Client: My target is a dTTP/UTP pyrophosphatase from Lactobacillaceae: MSLILASSSPRRQELLRRITTNFESIPARVSEHINEPLAPAQHVQTLAARKGNAISAQYPTATVLSADTVVSFREQIFGKPKSLAAARATLNLLQGQTHQVYTAVWLKRPQQEIQQRVVRTDVTFLSLTAHQIERYLSTDEYRDKAGAYGIQGYGGLLIKAITGDCYNVMGLPITVVSELLAGDELFLD

The starting binder is a nanobody: EVQLVESGGRLVRTGGSLRLSCAASGLTDRYDILSWFRQAPGKEREVVADISSSFGATWHADFVKGRFTISRDNAKNTVYLQMNSLKPEDTAVYYCARDHLVRGRPLYHWGQGTQVTVSS

Structure prediction before any mutation:
């Protein structure tokens, strides 16, 4: 076993396959509760490290890659919505605004020091009417997505512009992961 | 005036079924979301299911995993919660609620609640 992706996210699995197909996906079963509020960058670093450390402890001879992603606006973090009403409130807040997506990447090779990166991407939504928001919510796409939207599906229709790595918005900044895993080779054979 | 009146709560055995009703009146906003919440003794009130008044989209909490179904009868202005495969953990006061979104913030109107008790 050479590489473990410490995530069950289908999006992260798909994105990692751009760099290597030789990996297993094993999600960490750890609390994601943080007692004190953290800035978005620190928040994702903490959770990525927590997940990575848990898997590294179980598989000490494997290379472990973990990640954590949040949607942030005005320093408020938006996770997966906990109801339809919460999703609607989130989209009403974000429409017509620029918000941030942060992903932390955490990598540990056996007997080596931990490597960490945090990537920020700015996402600007179109100004959306109440009707457009209701239409998007009716797709059910929002349910399992941080910030109540997903760029790969209907949520792409909400976005006016992106500044930064668009794969970061999907949950894995693949250029950073390529550098960490493959260096000058870009991808692994 | 928004008025929400729940009914149908009672004692049922584990594995049983129960249908709650919420008669809603005074709804004038076409984008209202109607919800069921529950509150078990010593616990915080938690959302169980939502339904949009305009397009009928629904949401259900993971802890009810296909056991509960929210629905609406527009002709009767009534929202239902069909509860199947009931467990003792479902024992709670169930509240009907209306979310009137004001400038991106939920503003809830609450019913008085109806008690559901699931016995082993």
């Amino acid at each position: 076993m050479s590489l473990i992706l410490a995530s069950s996210s289908p999006r992260r699995q798909e994105l990692l396959r751009r760099i290597t197909t030789n990996f297993e996906s094993i999600p960490a079963r750890v609390s994601e509760h943080i007692n004190e509020p953290l800035a978005p960058a620190q928040h994702v670093q903490t959770l990525a490290a927590r997940k990575g450390n848990a898997i590294s402890a179980q598989y000490p001879t494997a290379t472990v890659l973990s990640a954590d992603t949040v949607v942030s606006f005005r320093e408020q973090i938006f996770g997966k919505p906990k109801s339809l009403a919460a999703a609607r409130a989130t989209l009403n807040l974000l429409q017509g605004q620029t918000h941030q997506v942060y992903t932390a990447v955490w990598l540990k090779r056996p007997q080596q020091e931990i490597q960490q990166r945090v990537v920020r991407t700015d996402v600007t939504f179109l100004s959306l009417t109440a009707h457009q928001i209701e239409r998007y919510l009716s797709t059910d796409e929002y349910r399992d997505k941080a910030g109540a939207y997903g760029i790969q599906g209907y949520g792409g229709l909400l976005i006016k512009a992106i500044t930064g790595d668009c794969y970061n918005v999907m949950g894995l900044p693949i250029t950073v992961v390529s550098e960490l895993l493959a260096g000058d080779e870009l991808f692994l054979d | 005036e928004v008025q929400l009146v729940e009914s149908g709560g009672r004692l049922v055995r584990t594995g049983g079924s129960l249908r709650l009703s919420c008669a809603a009146s005074g709804l004038t906003d076409r984008y209202d979301i109607l919800s069921w919440f529950r509150q078990a003794p010593g616990k915080e009130r938690e959302v169980v299911a939502d339904i949009s008044s305009s397009f009928g989209a629904t949401w259900h909490a993971d802890f009810v995993k296909g056991r509960f179904t929210i629905s609406r009868d527009n002709a009767k202005n009534t929202v239902y919660l069909q509860m199947n495969s009931l467990k003792p953990e479902d024992t709670a006061v169930y509240y009907c609620a209306r979310d009137h979104l004001v400038r991106g913030r939920p503003l809830y109107h609450w019913g008085q609640g109806t008690q559901v008790t699931v016995s082993s």

How does it sit?

Consultant: It lies across two mostly helical stretches of the target, around K82 to N92 and A130 to R143. Binder I33 in CDR1, D50 and W59 in CDR2, and D99, L101 and P106 in CDR3 meet the first, while Y31 and F55 pack against the second. Numbering runs sequentially along each chain, with no antibody scheme. All structures and binding effects here are computed estimates, untested by experiment.

Client: Take L101N with Y108I. Binder L101 rests on target R88, A89 and N92, while Y108 grazes A85. For binding, is this an improvement or a regression?

Consultant: A large predicted regression, so the start remains our baseline, the best design so far. No reliable pose emerges. Polar asparagine may be a poor substitute for leucine's nonpolar packing, but either mutation could be responsible.

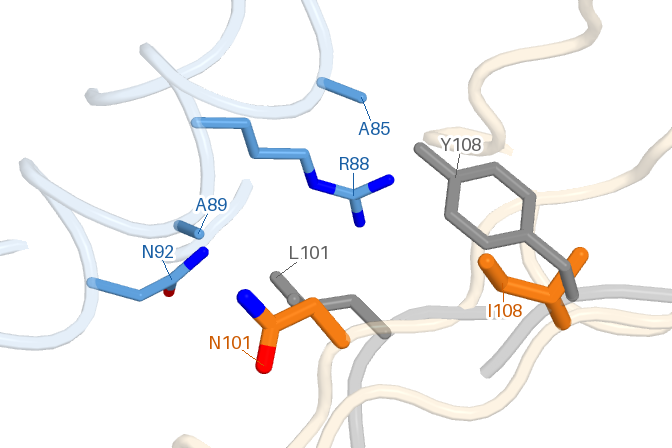
L101N and Y108I beside target A85, R88, A89 and N92, with old side chains gray, new ones orange and target residues blue. In every panel, a dashed line is a polar contact in that particular model; the text goes by what most predictions agree on, which may be fewer bonds.

Client: Binder I33 packs against target L84, A85 and R88, and T58's backbone hydrogen-bonds to R143. Is I33D with T58D affinity-enhancing, affinity-reducing or neutral?

Consultant: Strongly affinity-reducing in the prediction, with no trustworthy placement. Burying a charge at position 33 is a plausible cost, though T58D may contribute.

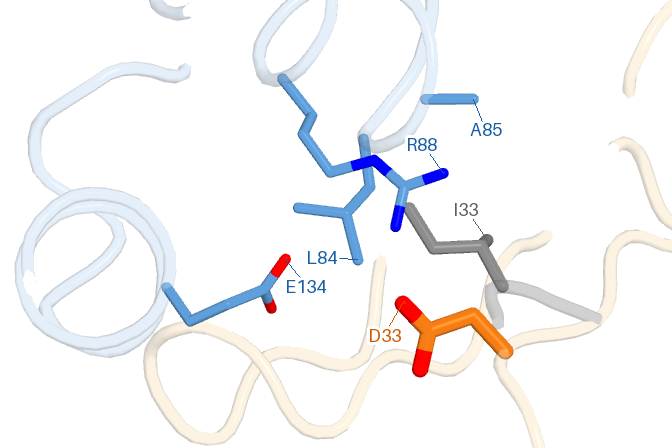
I33D overlaid on the baseline pose, near target L84, A85, R88 and E134.

Client: Binder S54 only brushes target E134, as Y108 does A85. Is binding impaired by S54Y with Y108V?

Consultant: Not at all; it's predicted to be enhanced, and this becomes the baseline. Y54 packs against target H131, while V108 makes no lasting contact. Binder F55 gains R135, and L101 loses A89. The new ring probably covers surface that serine cannot reach, but this design alone cannot separate the mutations.

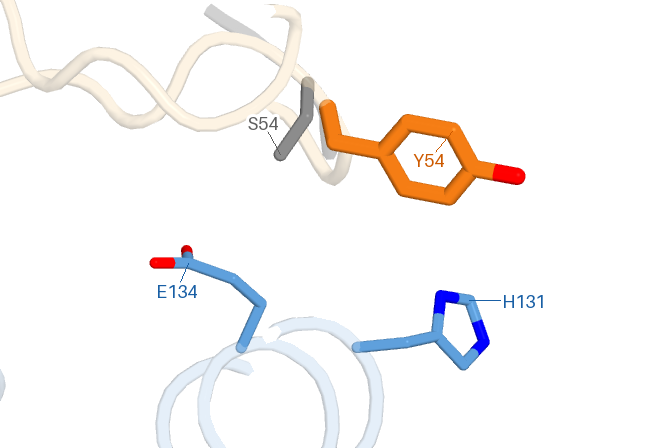
S54Y beside target H131 and E134.

Client: Binder F55 now lies against target H131, E134, R135 and S138. Is F55N an improvement or a regression over the baseline?

Consultant: A severe modeled regression, leaving no dependable pose. Even polar helix residues offer carbon surfaces, which a broad ring likely covers better than a small amide.

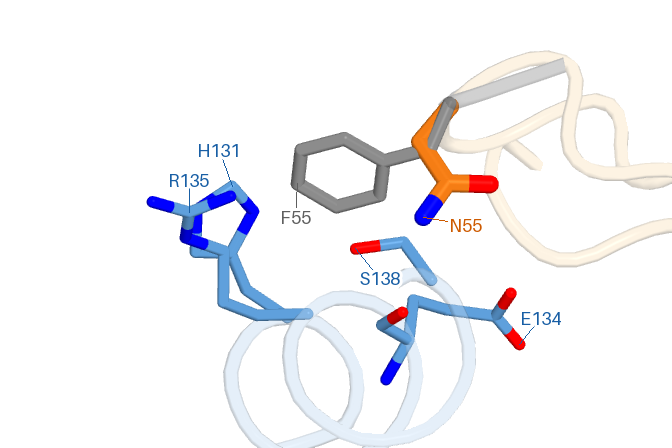
F55N overlaid on the baseline pose, near target H131, E134, R135 and S138.

Client: How would you classify I33T, which replaces the isoleucine against target L84, A85 and R88?

Consultant: As sharply reducing predicted affinity, with the binder's placement uncertain. Threonine keeps the branching but is smaller and more polar, suggesting that this spot needs hydrophobic bulk.

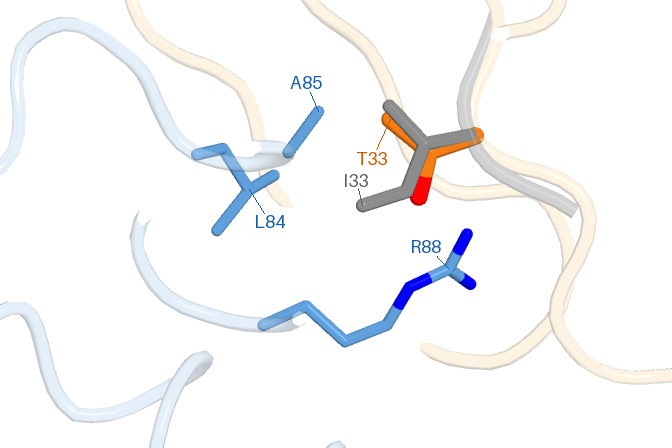
I33T overlaid on the baseline pose, near target L84, A85 and R88.

Client: Binder Y31 packs against target A130, H131 and E134, and hydrogen-bonds to H131 and, through backbone, R88. Is binding impaired by Y31M plus I33E, at that same isoleucine?

Consultant: Yes, it's predicted to be badly impaired, and no convincing complex forms. Methionine lacks tyrosine's ring and hydroxyl, while glutamate brings charge beside target L84. Either could do the damage.

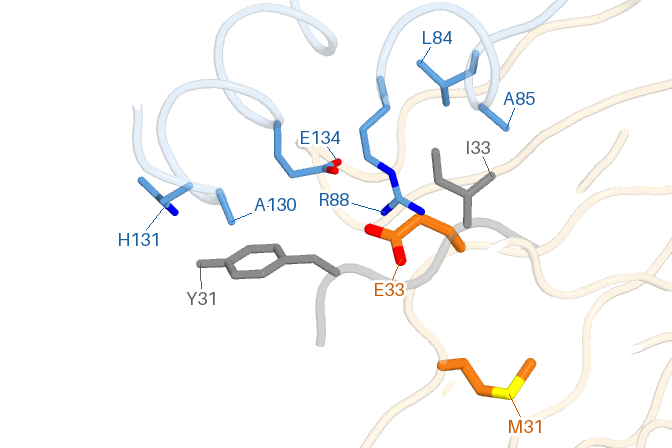
Y31M and I33E overlaid on the baseline pose, near target L84, R88, H131 and E134.

Client: Binder D50 touches target L84 and hydrogen-bonds to the backbone of L84 and A85. Is D50N an improvement or a regression?

Consultant: A major computed regression, without a settled pose. Those target residues begin a helix, where exposed backbone NH groups favor a negatively charged acceptor. Asparagine has nearly the same shape, but is neutral and trades one accepting oxygen for a donor, probably spoiling that match.

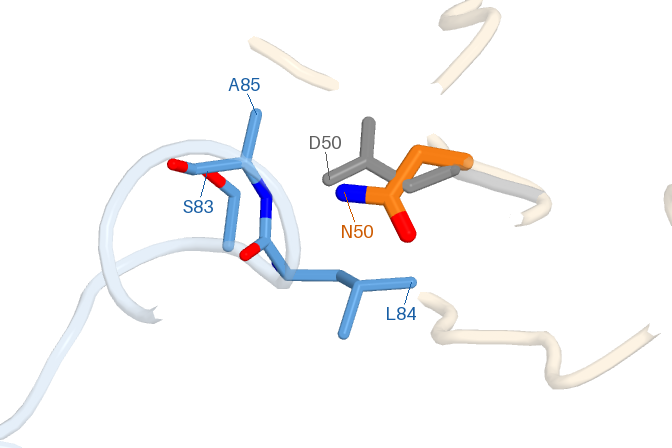
D50N overlaid on the baseline pose, near target S83, L84 and A85.

Client: Classify D50N combined with L101W. Besides that aspartate at the helix tip, it replaces the leucine touching target R88 and N92.

Consultant: Strongly affinity-reducing, by prediction, with no credible pose. D50N alone is enough for such a loss, so we learn only that tryptophan doesn't rescue it.

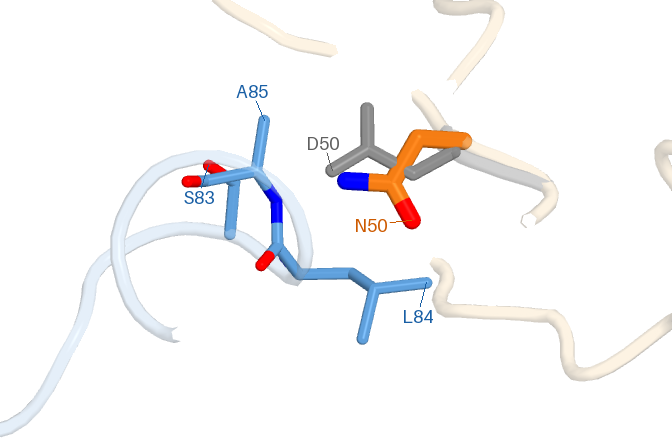
D50N from the paired design, overlaid on the baseline pose near target S83, L84 and A85.

Client: Is binding impaired by F55G, at the ring lying along target H131, E134, R135 and S138?

Consultant: Yes, modeled binding falls steeply, and the interface is unresolved. Glycine removes the side chain and loosens the backbone, consistent with CDR2 depending on that ring's packing.

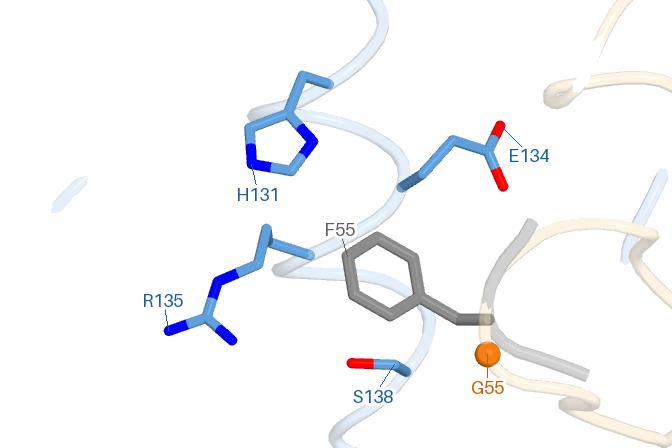
F55G beside target H131, E134, R135 and S138.

Client: Binder A57 sits against target S138. Does A57W bring an improvement or a regression?

Consultant: A large regression is expected, and the binder finds no clear position. Tryptophan probably needs much more room than alanine's methyl group occupies here.

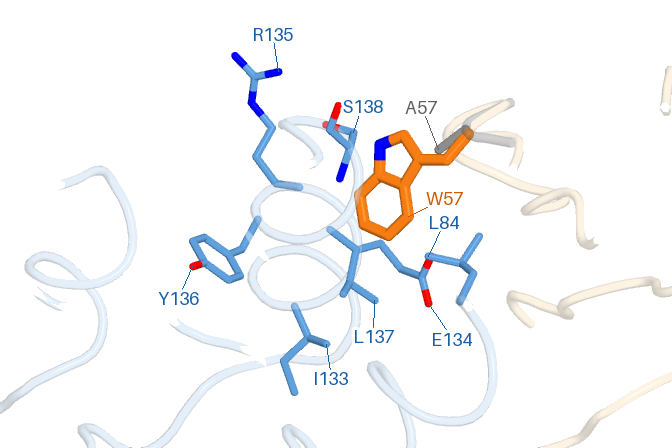
A57W overlaid on the baseline pose, near target L84 and I133 through S138.

Client: Binder V108 has no consistent target contact. How do you classify V108Y, which restores the starting residue?

Consultant: Affinity-enhancing in the prediction, making it the baseline. Y108 packs against target A85, plausibly thanks to its longer reach. Binder D50, A57 and P106 gain contacts with S83, L84 and A85 respectively, though D99 loses a backbone hydrogen bond to R88. Only S54Y now differs from the start, so that mutation is favorable by itself.

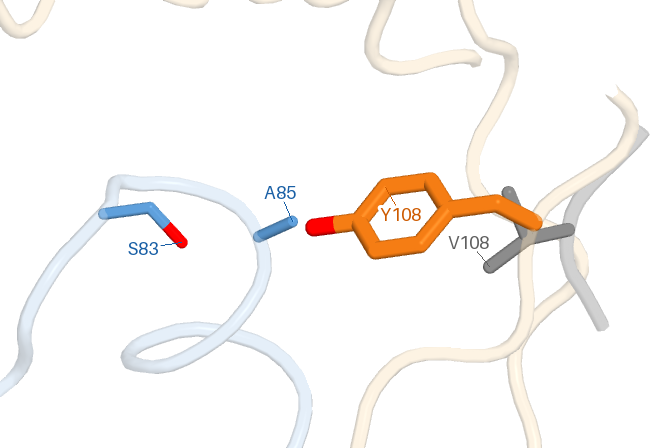
V108Y beside target S83 and A85.

Client: Binder G104 skims target Q76, F78, A89 and L93, while P106 rests on A85, A86 and A89. Is binding impaired by G104A with P106T?

Consultant: Yes, heavily, according to the prediction, which offers no reliable contacts. Glycine permits unusual backbone angles and proline restricts them, so either replacement could reshape CDR3.

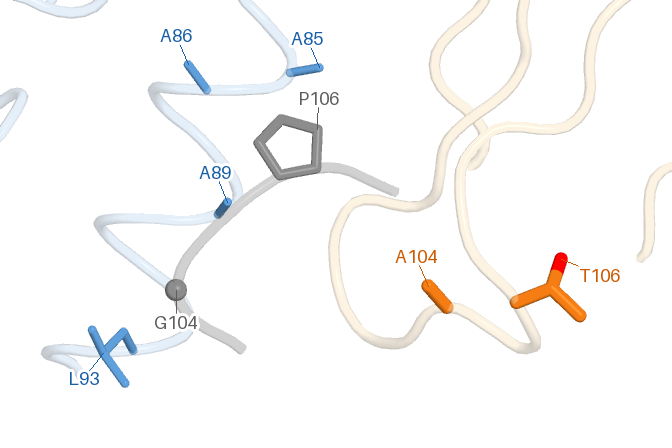
G104A and P106T overlaid on the baseline pose, near target A85, A86, A89 and L93.

Client: Is F55H an improvement or a regression over phenylalanine's packing against target H131, E134, R135 and S138?

Consultant: A predicted regression, though milder than with asparagine or glycine. H55 hydrogen-bonds to target E134, including its backbone, and packs against E134 and S138, but no longer H131 or R135. Binder Y54 gains a hydrogen bond to H131 and contact with E134, while Y31 loses its bond to H131, and A57 and P106 lose some packing. The smaller, polar ring apparently preserves part of the fit, and its hydrogen bonds don't make up the difference.

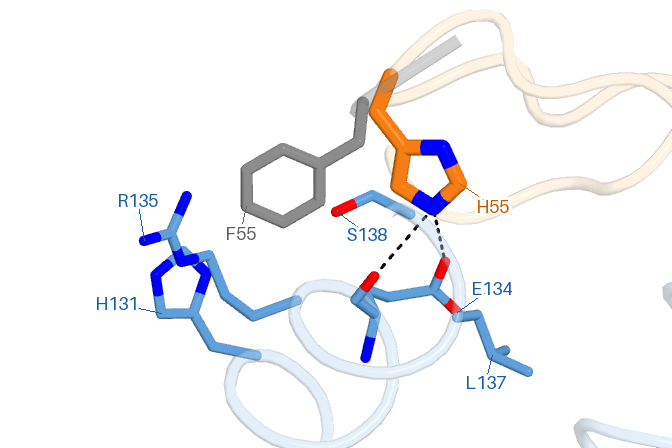
F55H beside target H131, E134, R135, L137 and S138.

Client: Binder D32 makes only glancing contact with target R88. Is D32Y affinity-enhancing, affinity-reducing or neutral?

Consultant: Affinity-enhancing as modeled, and it joins the baseline. Y32 still only grazes R88, while binder D50, A57 and D99 lose packing against S83, L84 and A85 respectively. The contacts don't explain this gain.

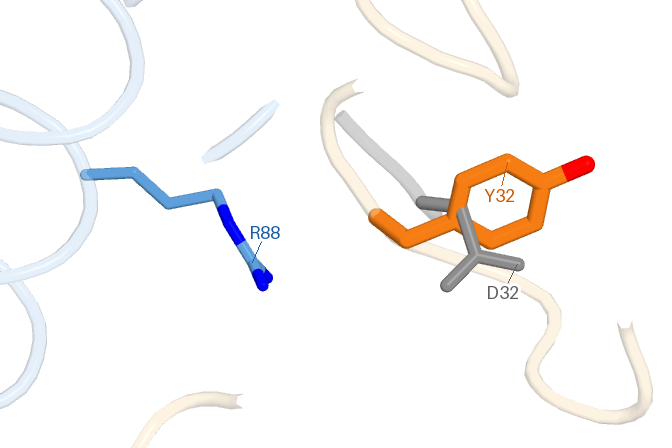
D32Y beside target R88.

Client: Binder S52 lightly touches target L84 and E134. Is binding impaired by S52T?

Consultant: Yes, the computed loss is large, with no well-defined pose. Threonine adds just a methyl group, which suggests tight space or a loop that tolerates branching poorly.

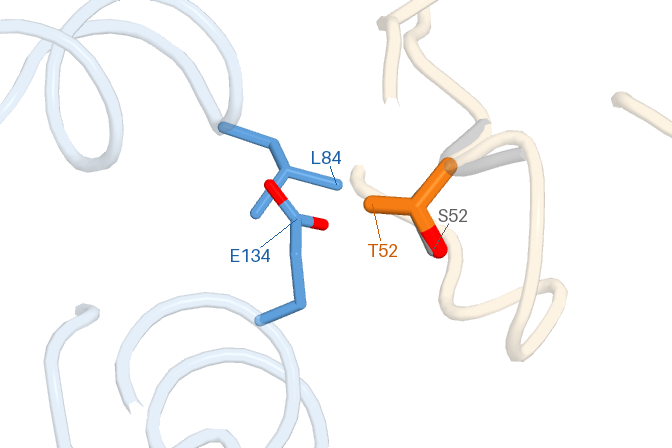
S52T overlaid on the baseline pose, near target L84 and E134.

Client: Binder R103 just reaches target L93. Is R103N an improvement or a regression?

Consultant: Neither; it's predicted to perform about on par, so the baseline keeps arginine. N103 brushes target Q76 and L93. This peripheral side chain probably contributes little in either form.

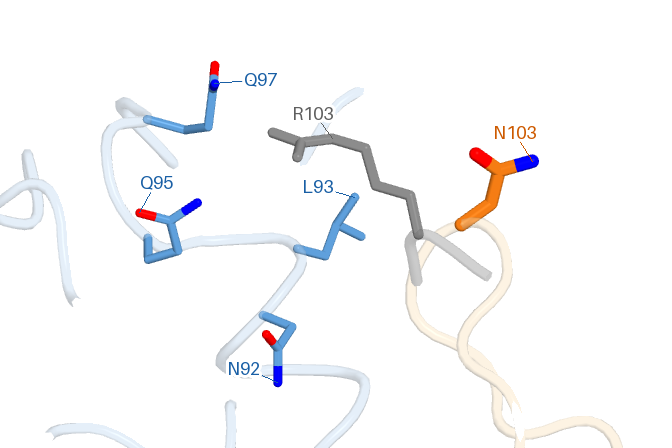
R103N beside target N92, L93, Q95 and Q97.

Client: Classify F55D with W59S. Binder F55 covers target H131, E134, R135 and S138, and W59 covers K82, S83 and L84.

Consultant: Greatly affinity-reducing in the model, with no secure placement. Both target stretches lose an aromatic partner, and aspartate may repel E134, though each mutation's share is unknown.

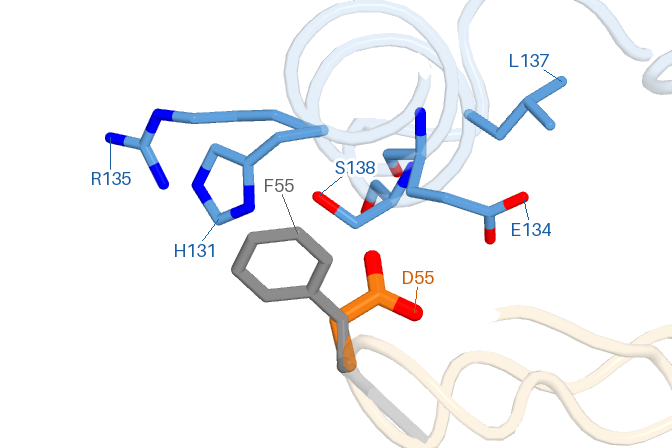
F55D overlaid on the baseline pose, near target H131, E134, R135 and S138.

Client: Is binding impaired by S52Y with F55V? That changes the same phenylalanine and the serine grazing target L84 and E134.

Consultant: Yes, it's expected to be far weaker, and the pose is uncertain. Tyrosine may crowd position 52, while valine lacks phenylalanine's reach. Both ideas fit the single mutations at these positions, but neither is isolated here.

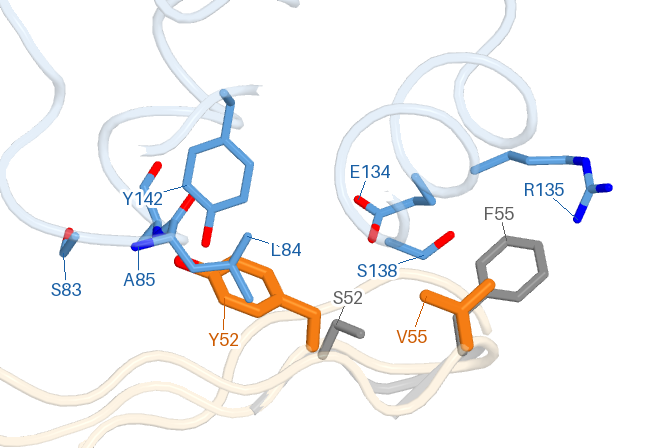
S52Y and F55V overlaid on the baseline pose, near target L84, E134, R135 and S138.

Client: Which design is best overall?

Consultant: The one carrying D32Y and S54Y, with a confidently modeled interface and far better predicted binding than the start: EVQLVESGGRLVRTGGSLRLSCAASGLTDRYYILSWFRQAPGKEREVVADISSYFGATWHADFVKGRFTISRDNAKNTVYLQMNSLKPEDTAVYYCARDHLVRGRPLYHWGQGTQVTVSS

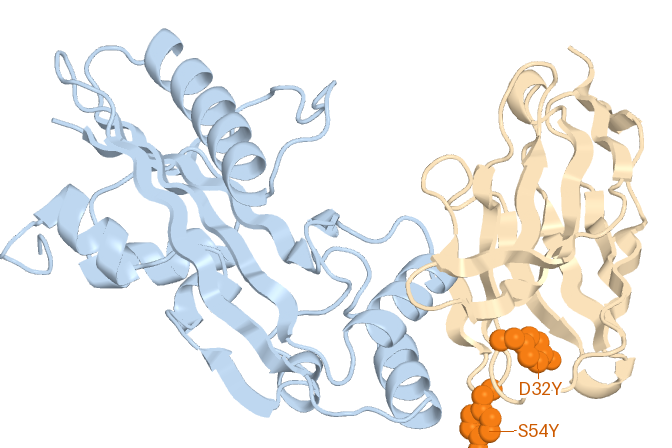
The final complex, with the target pale blue, the binder pale orange, and the changed side chains Y32 and Y54 as orange spheres.

Client: So what does this target want from a binder?

Consultant: The predictions favor nonpolar packing around well-placed negative charges. On the first target stretch, that means binder D50 accepting hydrogen bonds from the L84 and A85 backbone, hydrophobic I33 alongside, and tyrosine over valine at 108. Binder D99 forms a salt bridge with target R88, and V47, W59, L101 and P106 add packing, although their individual importance isn't established.

On the second stretch, they favor aromatic rings: binder F55 along the helix and Y54 against target H131, which Y31 also contacts. Tyrosine is preferred to aspartate at binder position 32 for unclear reasons, while 103 accepts arginine or asparagine.

They disfavor neutralizing D50, making I33 or F55 smaller or more polar, enlarging S52 or A57, and replacing CDR3's G104 and P106 together.